Minibinder against an archaeal archease domain protein: mutations at the interface, one design at a time

The target is an archease domain-containing protein from Archaea, and the binder is a 94-residue minibinder. Everything below, structures and changes in binding alike, was computed with a structure prediction model, and nothing was measured in the lab.

Target sequence: MIRYRFMPHTADVRFLAYGDDIAQMLENSMLAMLDTQADIRAIGRDVRAGKLVSKTIEVSESASSERDLLWYILQRVLSELDAISAYGYGVEKIKVTKSGDRFGVSANILYVDEEVKYSRIYVKGVSGYTLEVKKIGGHYRSSVVIDI
Starting binder sequence: REPLFRRRRVLEIDGVRYEVEILVYQRRGRRRVRRRDRLDDYRRDPDVRFEVRIRSRTRSGVEYRSFFFRAFDGIAHFKRQSPLLRRILDALLR

A model of the two together, with the target as the first chain:
């Protein structure tokens, strides 16, 4: 299963991200956003080669719908990375919970300090207006617009 | 760390009390930024960062979120993502 794909769009970046469950769809949405900011595959290769020091930060969010959860966790990741001037390149230990009407998510973001050689596009934020989560044939799909 | 600027607002929307703040910080490792009297004086300064804090209080509990932004136009984008955020952040940013 592909994790995500980028779609043609006139003024912004748009991606679809997929998952067999909500957790996987959220993870792949986060990876697509991180890949917009930086070349996460190159970062991962250079970490494995011992050329970069990898660090981890825990992120969490909650919301009253799966759609709002997706928007909040994407904004959370962006905010945490901006606060420490870092590029995220991976997601680990994602856990999604539901209790009553509330959805929760937590995950670890693998990151490195920013370096220009990996940079791609500055991300202003995640569009809430056009954001979608759909269940299609027992699988989950997100549609996300990133404002650049 | 100590902000260069702080503004706080309290408002109530549909029975929910919101306490919101914007803080401006010196960007680490950059030229010292002179303190300014107005939020708008930081709008285009590349040597600062912004934090927006939103606390909501209902009878059932408290939610707290804070978000960092590299530039003021990221905050402008953020407030447009829902009618609720627009109402809250218009009050904060005026």
């Amino acid at each position: 299963m592909i994790r995500y794909r980028f779609m043609p769009h006139t003024a912004d970046v748009r991606f679809l991200a997929y998952g067999d469950d909500i957790a996987q769809m959220l993870e792949n949405s986060m990876l697509a956003m991180l890949d917009t900011q930086a070349d996460i595959r190159a970062i991962g290769r250079d970490v494995r080669a011992g050329k970069l020091v990898s660090k981890t930060i825990e992120v969490s969010e909650s919301a009253s719908s799966e759609r709002d959860l997706l928007w909040y966790i994407l904004q959370r990741v962006l905010s945490e990375l901006d606060a420490i001037s870092a590029y995220g390149y991976g997601v680990e230990k994602i856990k999604v919970t539901k209790s009553g009407d509330r959805f929760g998510v937590s995950a670890n973001i693998l990151y490195v300090d920013e370096e220009v050689k990996y940079s791609r596009i500055y991300v202003k934020g995640v569009s809430g207006y056009t954001l979608e989560v759909k269940k299609i044939g027992g699988h989950y799909r997100s549609s996300v617009v990133i404002d650049i | 760390r100590e902000p260069l600027f702080r503004r706080r607002r309290v408002l109530e929307i549909d029975g929910v009390r919101y306490e919101v703040e914007i803080l401006v910080y010196q960007r680490r490792g950059r030229r010292r930024v002179r303190r300014r009297d107005r939020l708008d004086d930081y709008r285009r300064d590349p040597d600062v960062r912004f934090e927006v804090r939103i606390r909501s209080r209902t009878r059932s509990g408290v939610e707290y979120r804070s978000f960092f932004f590299r530039a003021f136009d990221g905050i402008a984008h953020f407030k447009r993502q829902s009618p609720l955020l627009r109402r809250i952040l218009d009050a904060l940013l005026r």

In the starting model, the binder used one strand, the loop after it and the helix that follows. On the strand, Glu63 formed a salt bridge with the target's Arg102, and Arg65 formed one with the target's Glu61. Next to them, Phe67 lay against target residues Gln75, Arg76 and Ser79, on a helix. In the loop, the binder's Arg70 paired with the target's Asp82 and Glu114. On the binder's helix, His77 reached Gly125, Val126 and Asp147 of the target, while Phe78 and Gln81 covered its Trp71. So the target offered a mixed surface: acidic spots, exposed aromatics and some positive charge.

Each design below was compared with the parent sequence, meaning the best version up to that point.

The first design carried R70H, in the loop after the strand. The R70H variant's affinity for the target was estimated to be lower than that of the parent sequence. Arg70 had packed on the target's Asp82 and Tyr122 and formed salt bridges with Asp82 and Glu114. The model didn't place His70 reliably, so its contacts can't be read. The likely reason is charge: histidine is shorter and mostly neutral, a weak partner for two acids.

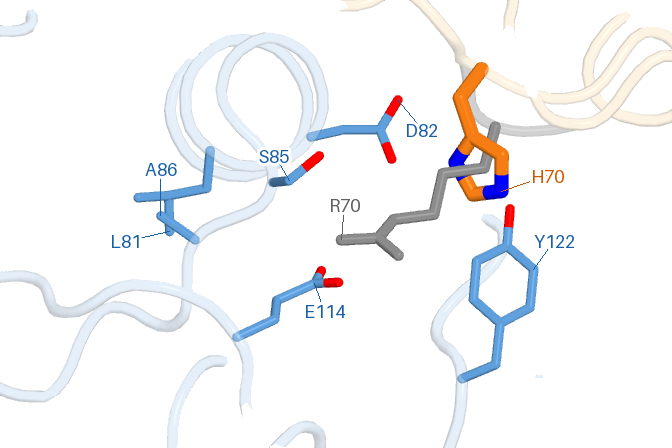
R70H, with the old side chain in gray, the new one in orange and target residues in blue, including Asp82, Glu114 and Tyr122. Each close-up shows one of several predicted models, with close polar atoms joined by dashes; the text counts only contacts that most of the models share.

Next came F67L, on the binder's strand. Here's what F67L was predicted to do to this binder: it lowered affinity. Phe67 had rested on the target's Gln75, Arg76 and Ser79. Leucine is also hydrophobic but has no aromatic ring, so it probably covered less of that helix, although its own position was uncertain in the model.

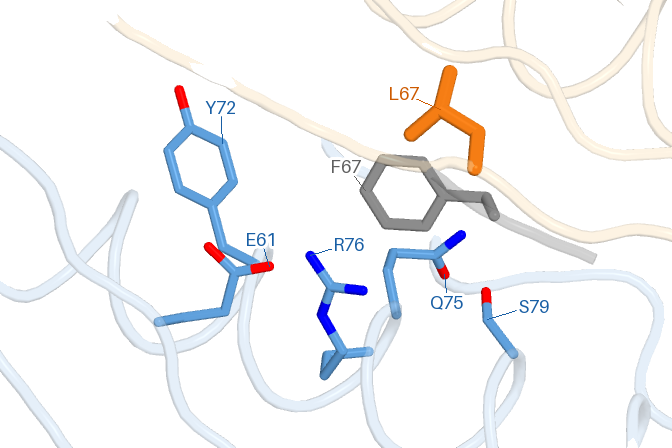
F67L, shown with target residues Glu61, Tyr72, Gln75, Arg76 and Ser79.

The following design had R28P, in a loop away from the target. Grafting R28P onto the parent sequence improved its predicted grip on the target, so this mutation was carried forward. Neither arginine nor proline touched the target steadily. The changes showed up elsewhere: the side chain of the binder's Arg49 now packed on the target's Ala83 and hydrogen-bonded to its backbone, and the binder's Asp73 hydrogen-bonded to the target's Tyr122. Proline stiffens a loop, which may have helped indirectly, but the contacts don't prove it.

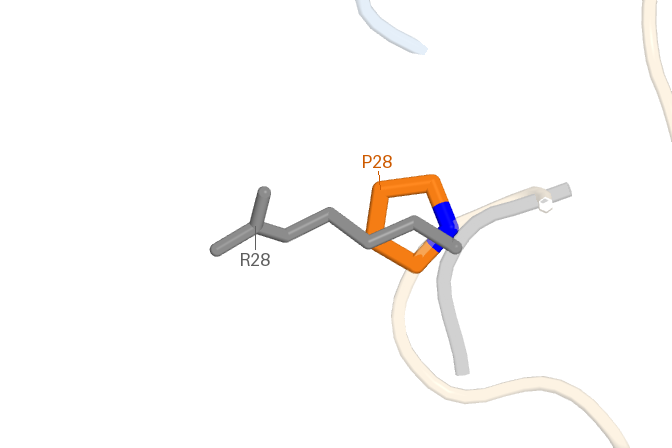
R28P, in a spot with no target residue close enough to be drawn.

L85T changed a residue on the binder's last helix. Judged against the parent sequence, the L85T variant's predicted hold on the target was much looser. Leu85 had made only marginal contact with the target's Trp71, so lost contact alone hardly accounts for a drop this large. Threonine is smaller and more polar, and it may have suited the binder's own packing less well. Its modelled position was unreliable.

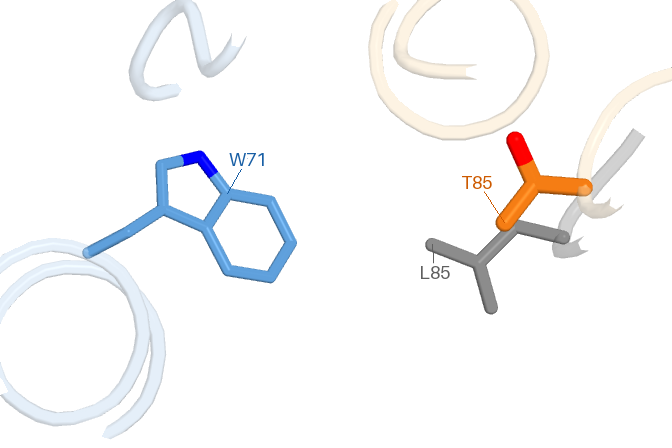
L85T, shown with the target's Trp71.

Then two mutations were made together, S66Q + R70Y. This variant's affinity for the target was estimated to be far lower than that of the parent sequence. Ser66 had used its backbone to hydrogen-bond with the target's Arg76, and Arg70 had its salt bridges to Asp82 and Glu114. Neither new side chain was placed reliably. Tyrosine can't replace arginine's positive charge, which probably hurt, but the pair doesn't show how much each mutation contributed.

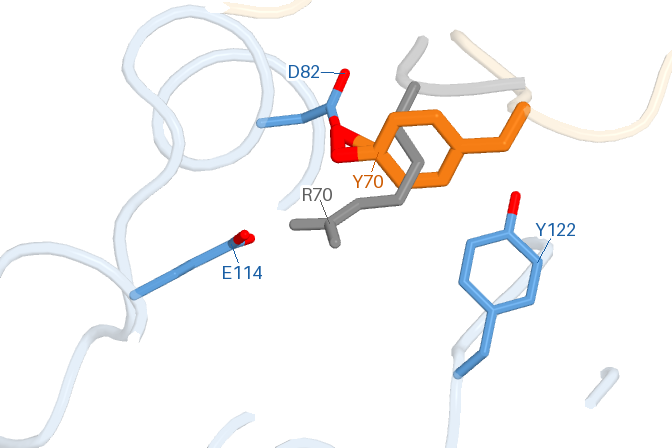
R70Y, shown with target residues Asp82, Glu114 and Tyr122.

Another pair followed, R65L + F78L. Here's what R65L + F78L was predicted to do to this binder: it lowered affinity by a wide margin. Arg65 had formed a salt bridge with the target's Glu61, hydrogen-bonded to the backbone of Ser62 and packed on Tyr72. Phe78 had packed on Trp71. Leucine at 65 gives up the charge and the hydrogen bonding, while leucine at 78 gives up the aromatic ring. Either loss could matter, and this design can't separate them.

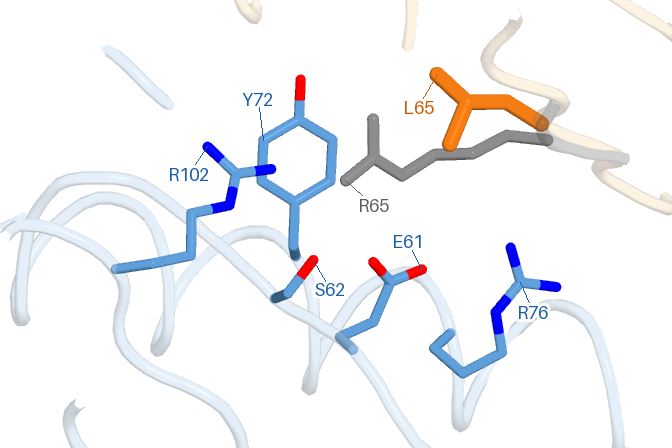
R65L, laid onto the earlier design's pose, with target residues Glu61, Ser62, Tyr72, Arg76 and Arg102.

R65Q then changed position 65 by itself. Grafting R65Q onto the parent sequence badly loosened its predicted grip on the target. Glutamine is polar and can still hydrogen-bond, but it has no charge to pair with the target's Glu61. That suggests polarity alone wasn't enough here, even though the target's Arg76 and Arg102 sat close to the original arginine.

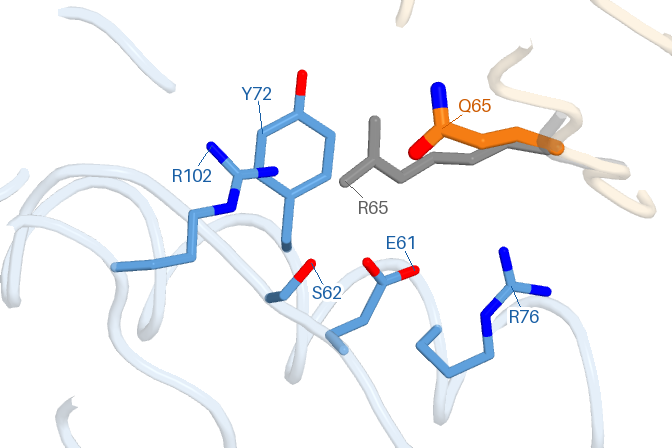
R65Q, laid onto the earlier design's pose, with target residues Glu61, Ser62, Tyr72, Arg76 and Arg102.

R49F was on a neighboring strand of the binder. Judged against the parent sequence, the R49F variant's predicted hold on the target was looser. Arg49 had packed on the target's Ala83 and hydrogen-bonded to its backbone through the side chain. Phenylalanine can pack but can't make that hydrogen bond, which is the likeliest cost. The model gave no trustworthy position for the new ring.

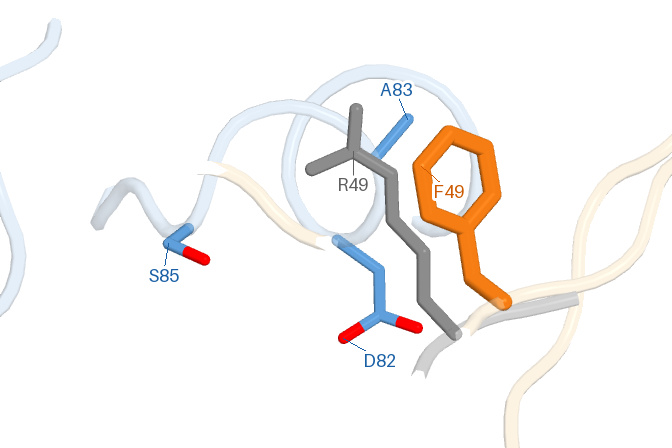
R49F, shown with target residues Asp82, Ala83 and Ser85.

A71R went into the loop right beside Arg70. The A71R variant's affinity for the target was estimated to be higher than that of the parent sequence, and the mutation was kept. Ala71 had only grazed the target's Tyr122, whereas Arg71 packed on it. A long side chain has more surface to lay against a tyrosine than alanine's single methyl group, which probably explains the gain.

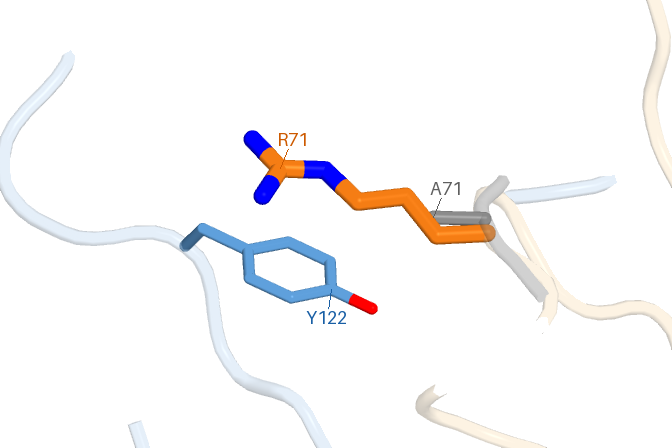
A71R, shown with the target's Tyr122.

R65D reversed the charge at position 65. Here's what R65D was predicted to do to this binder: it lowered affinity severely. Asp65 sat near the target's Glu61, acid against acid, where Arg65 had made a salt bridge. It did gain a salt bridge with the target's Arg76, but the whole binder shifted. Phe68 lost its packing on Ser79, and His77 lost its contact with Lys124 and its hydrogen bond to Asp147. Repulsion from Glu61 is a reasonable explanation.

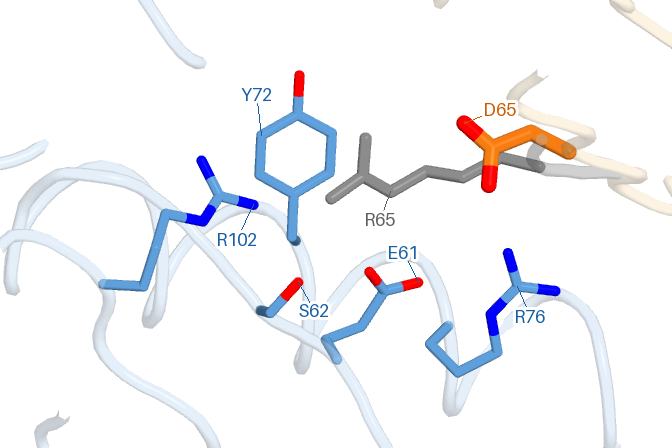
R65D, shown with target residues Glu61, Ser62, Tyr72, Arg76 and Arg102.

R71I returned to the loop position that now held arginine. Grafting R71I onto the parent sequence greatly loosened its predicted grip on the target. Ile71 still packed on the target's Tyr122, so that contact wasn't sufficient by itself. The binder's Asp73 lost its hydrogen bond to the same tyrosine. Isoleucine lacks arginine's charge and polarity, which may be what this exposed loop needed.

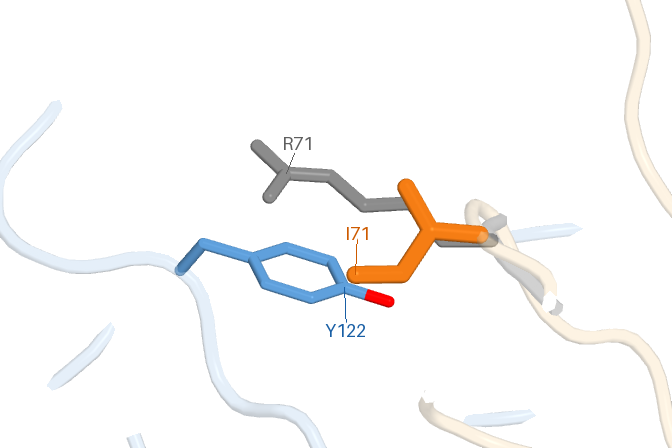
R71I, shown with the target's Tyr122.

T58G + A76V paired a loop mutation with one on the binder's helix. Judged against the parent sequence, the T58G + A76V variant's predicted hold on the target was firmer, and both mutations were carried forward. None of the old or new side chains touched the target steadily. The one recorded gain was a hydrogen bond from the backbone of Arg70 to the target's Asp82. Any benefit was therefore indirect, and the credit can't be divided between the two.

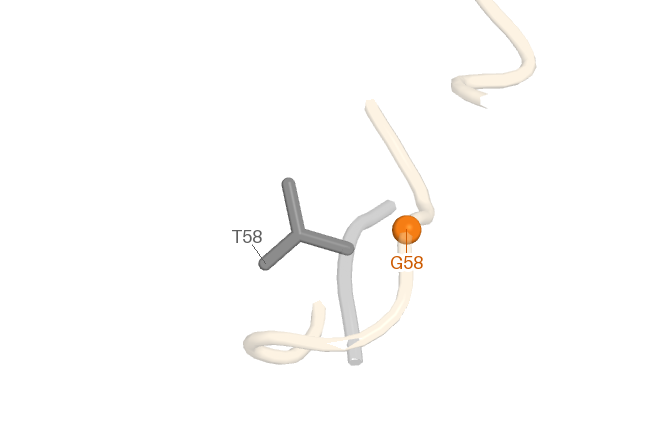
T58G, in a spot with no target residue close enough to be drawn.

L85I was a subtler swap at position 85. The L85I variant's affinity for the target was estimated to be lower than that of the parent sequence. Isoleucine is as hydrophobic as leucine but branched differently, and both made the same faint contact with the target's Trp71. The contacts don't explain this result.

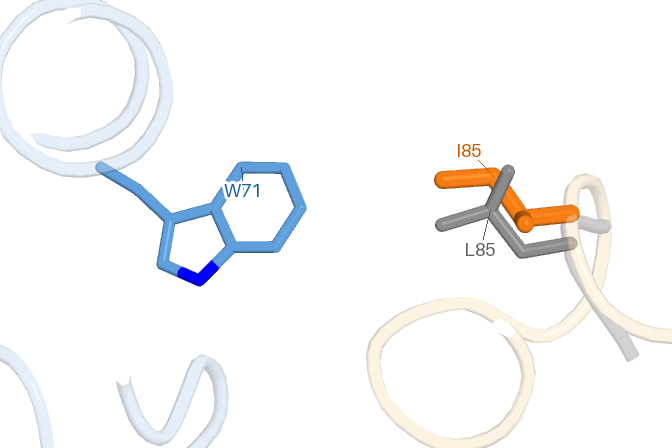
L85I, shown with the target's Trp71.

R65M put a long, uncharged side chain at position 65. Here's what R65M was predicted to do to this binder: it lowered affinity drastically. Methionine has reach and can pack, but it can't form a salt bridge with the target's Glu61 or hydrogen-bond to the backbone of Ser62 as arginine did. Losing those polar contacts is the probable cause.

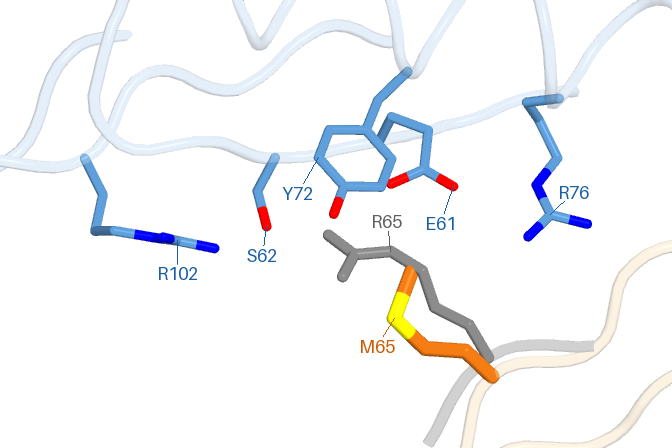
R65M, laid onto the earlier design's pose, with target residues Glu61, Ser62, Tyr72, Arg76 and Arg102.

R71W tried a large aromatic side chain opposite the target's Tyr122. Grafting R71W onto the parent sequence loosened its predicted grip on the target by a large amount. Arg71 had packed on that tyrosine, while the model couldn't settle Trp71 of the binder. As with isoleucine, the positive charge was gone, and a bulky hydrophobic group may simply not suit this loop.

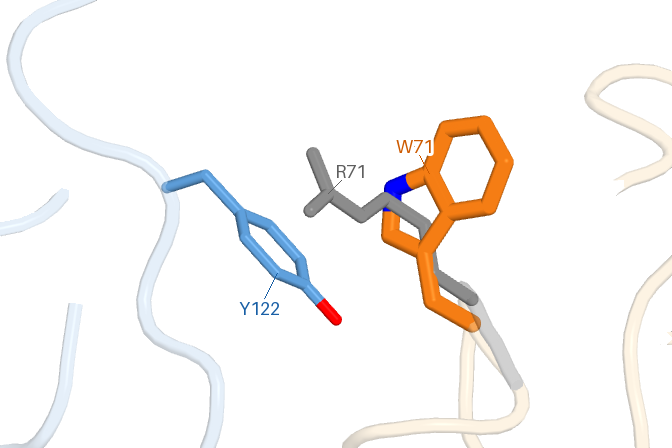
R71W, shown with the target's Tyr122.

H77R + Q81H changed two contact residues on the binder's helix. Judged against the parent sequence, the H77R + Q81H variant's predicted hold on the target was far looser. His77 had packed on Lys124, Gly125, Val126 and Asp147, with a hydrogen bond to Asp147. Gln81 had packed on Trp71, and its side chain had hydrogen-bonded to the backbone of Gly128. Arginine at 77 brings positive charge near Lys124, a plausible problem, but the two mutations weren't separated.

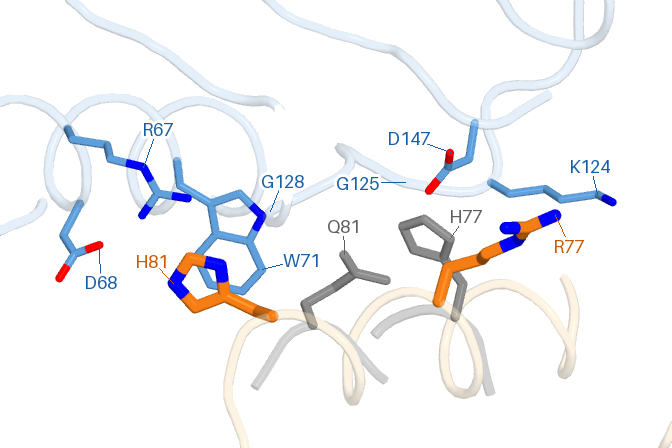
H77R and Q81H, shown with target residues including Trp71, Lys124, Gly128 and Asp147.

F78Y was on the same helix, facing the target's Trp71. The F78Y variant's affinity for the target was estimated to be higher than that of the parent sequence, so tyrosine stayed. Tyr78 kept the packing on Trp71, and the binder's Phe67 now packed on that tryptophan too. Tyrosine keeps the aromatic ring and adds a polar hydroxyl, which probably suits a partly exposed spot.

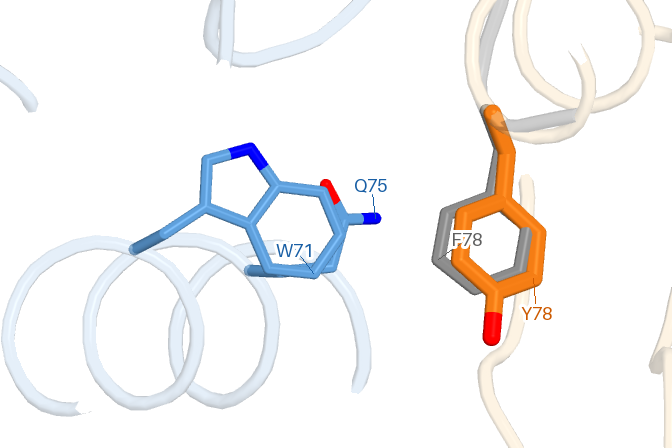
F78Y, shown with target residues Trp71 and Gln75.

R44D swapped a positive charge for a negative one in a binder loop. Here's what R44D was predicted to do to this binder: it kept affinity about the same. Neither side chain had a steady contact with the target, which fits the flat result. The mutation wasn't carried forward.

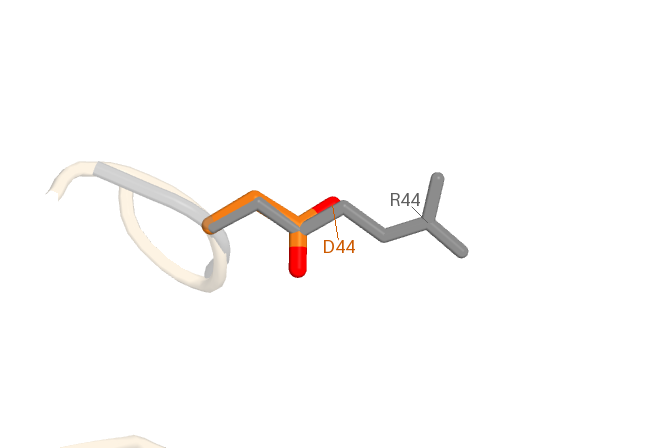
R44D, in a spot with no target residue close enough to be drawn.

That leaves the parent sequence from F78Y as the overall best. It combines R28P, A71R, T58G, A76V and F78Y, and its predicted affinity is far higher than the starting design's.

Final binder sequence: REPLFRRRRVLEIDGVRYEVEILVYQRPGRRRVRRRDRLDDYRRDPDVRFEVRIRSRGRSGVEYRSFFFRRFDGIVHYKRQSPLLRRILDALLR

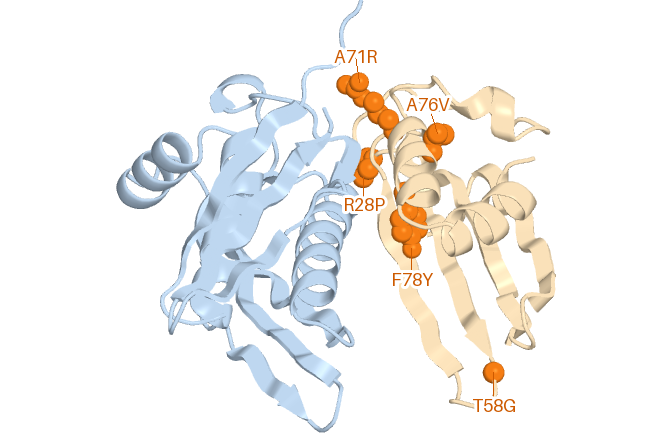
The whole final complex, with the target in pale blue, the binder in pale orange and the side chains that differ from the start as orange spheres.

So what does this target want from a binder? The predictions most clearly favor arginine at 65, where it meets the target's Glu61, Ser62 and Tyr72. Leucine, glutamine, aspartate and methionine all came with large predicted losses, though leucine was only tried alongside F78L. Arginine is also favored at 70, facing Asp82 and Glu114, and at 49, where its side chain hydrogen-bonds to the target's backbone. At 71, arginine beat alanine, isoleucine and tryptophan, so contact with Tyr122 isn't the whole story there.

Around Trp71 and the helix it belongs to, the predictions favor aromatic rings: phenylalanine over leucine at 67, and tyrosine over phenylalanine at 78. Keeping His77 and Gln81 looks sensible, although they were only changed together. Leu85 is also best left alone, for reasons the contacts don't show. Avoid placing negative charge beside Glu61, or giving up arginines that face the target's acids or backbone. Finally, mutations away from the interface, such as R28P and the T58G + A76V pair, may still help, but their effect is harder to predict from contacts.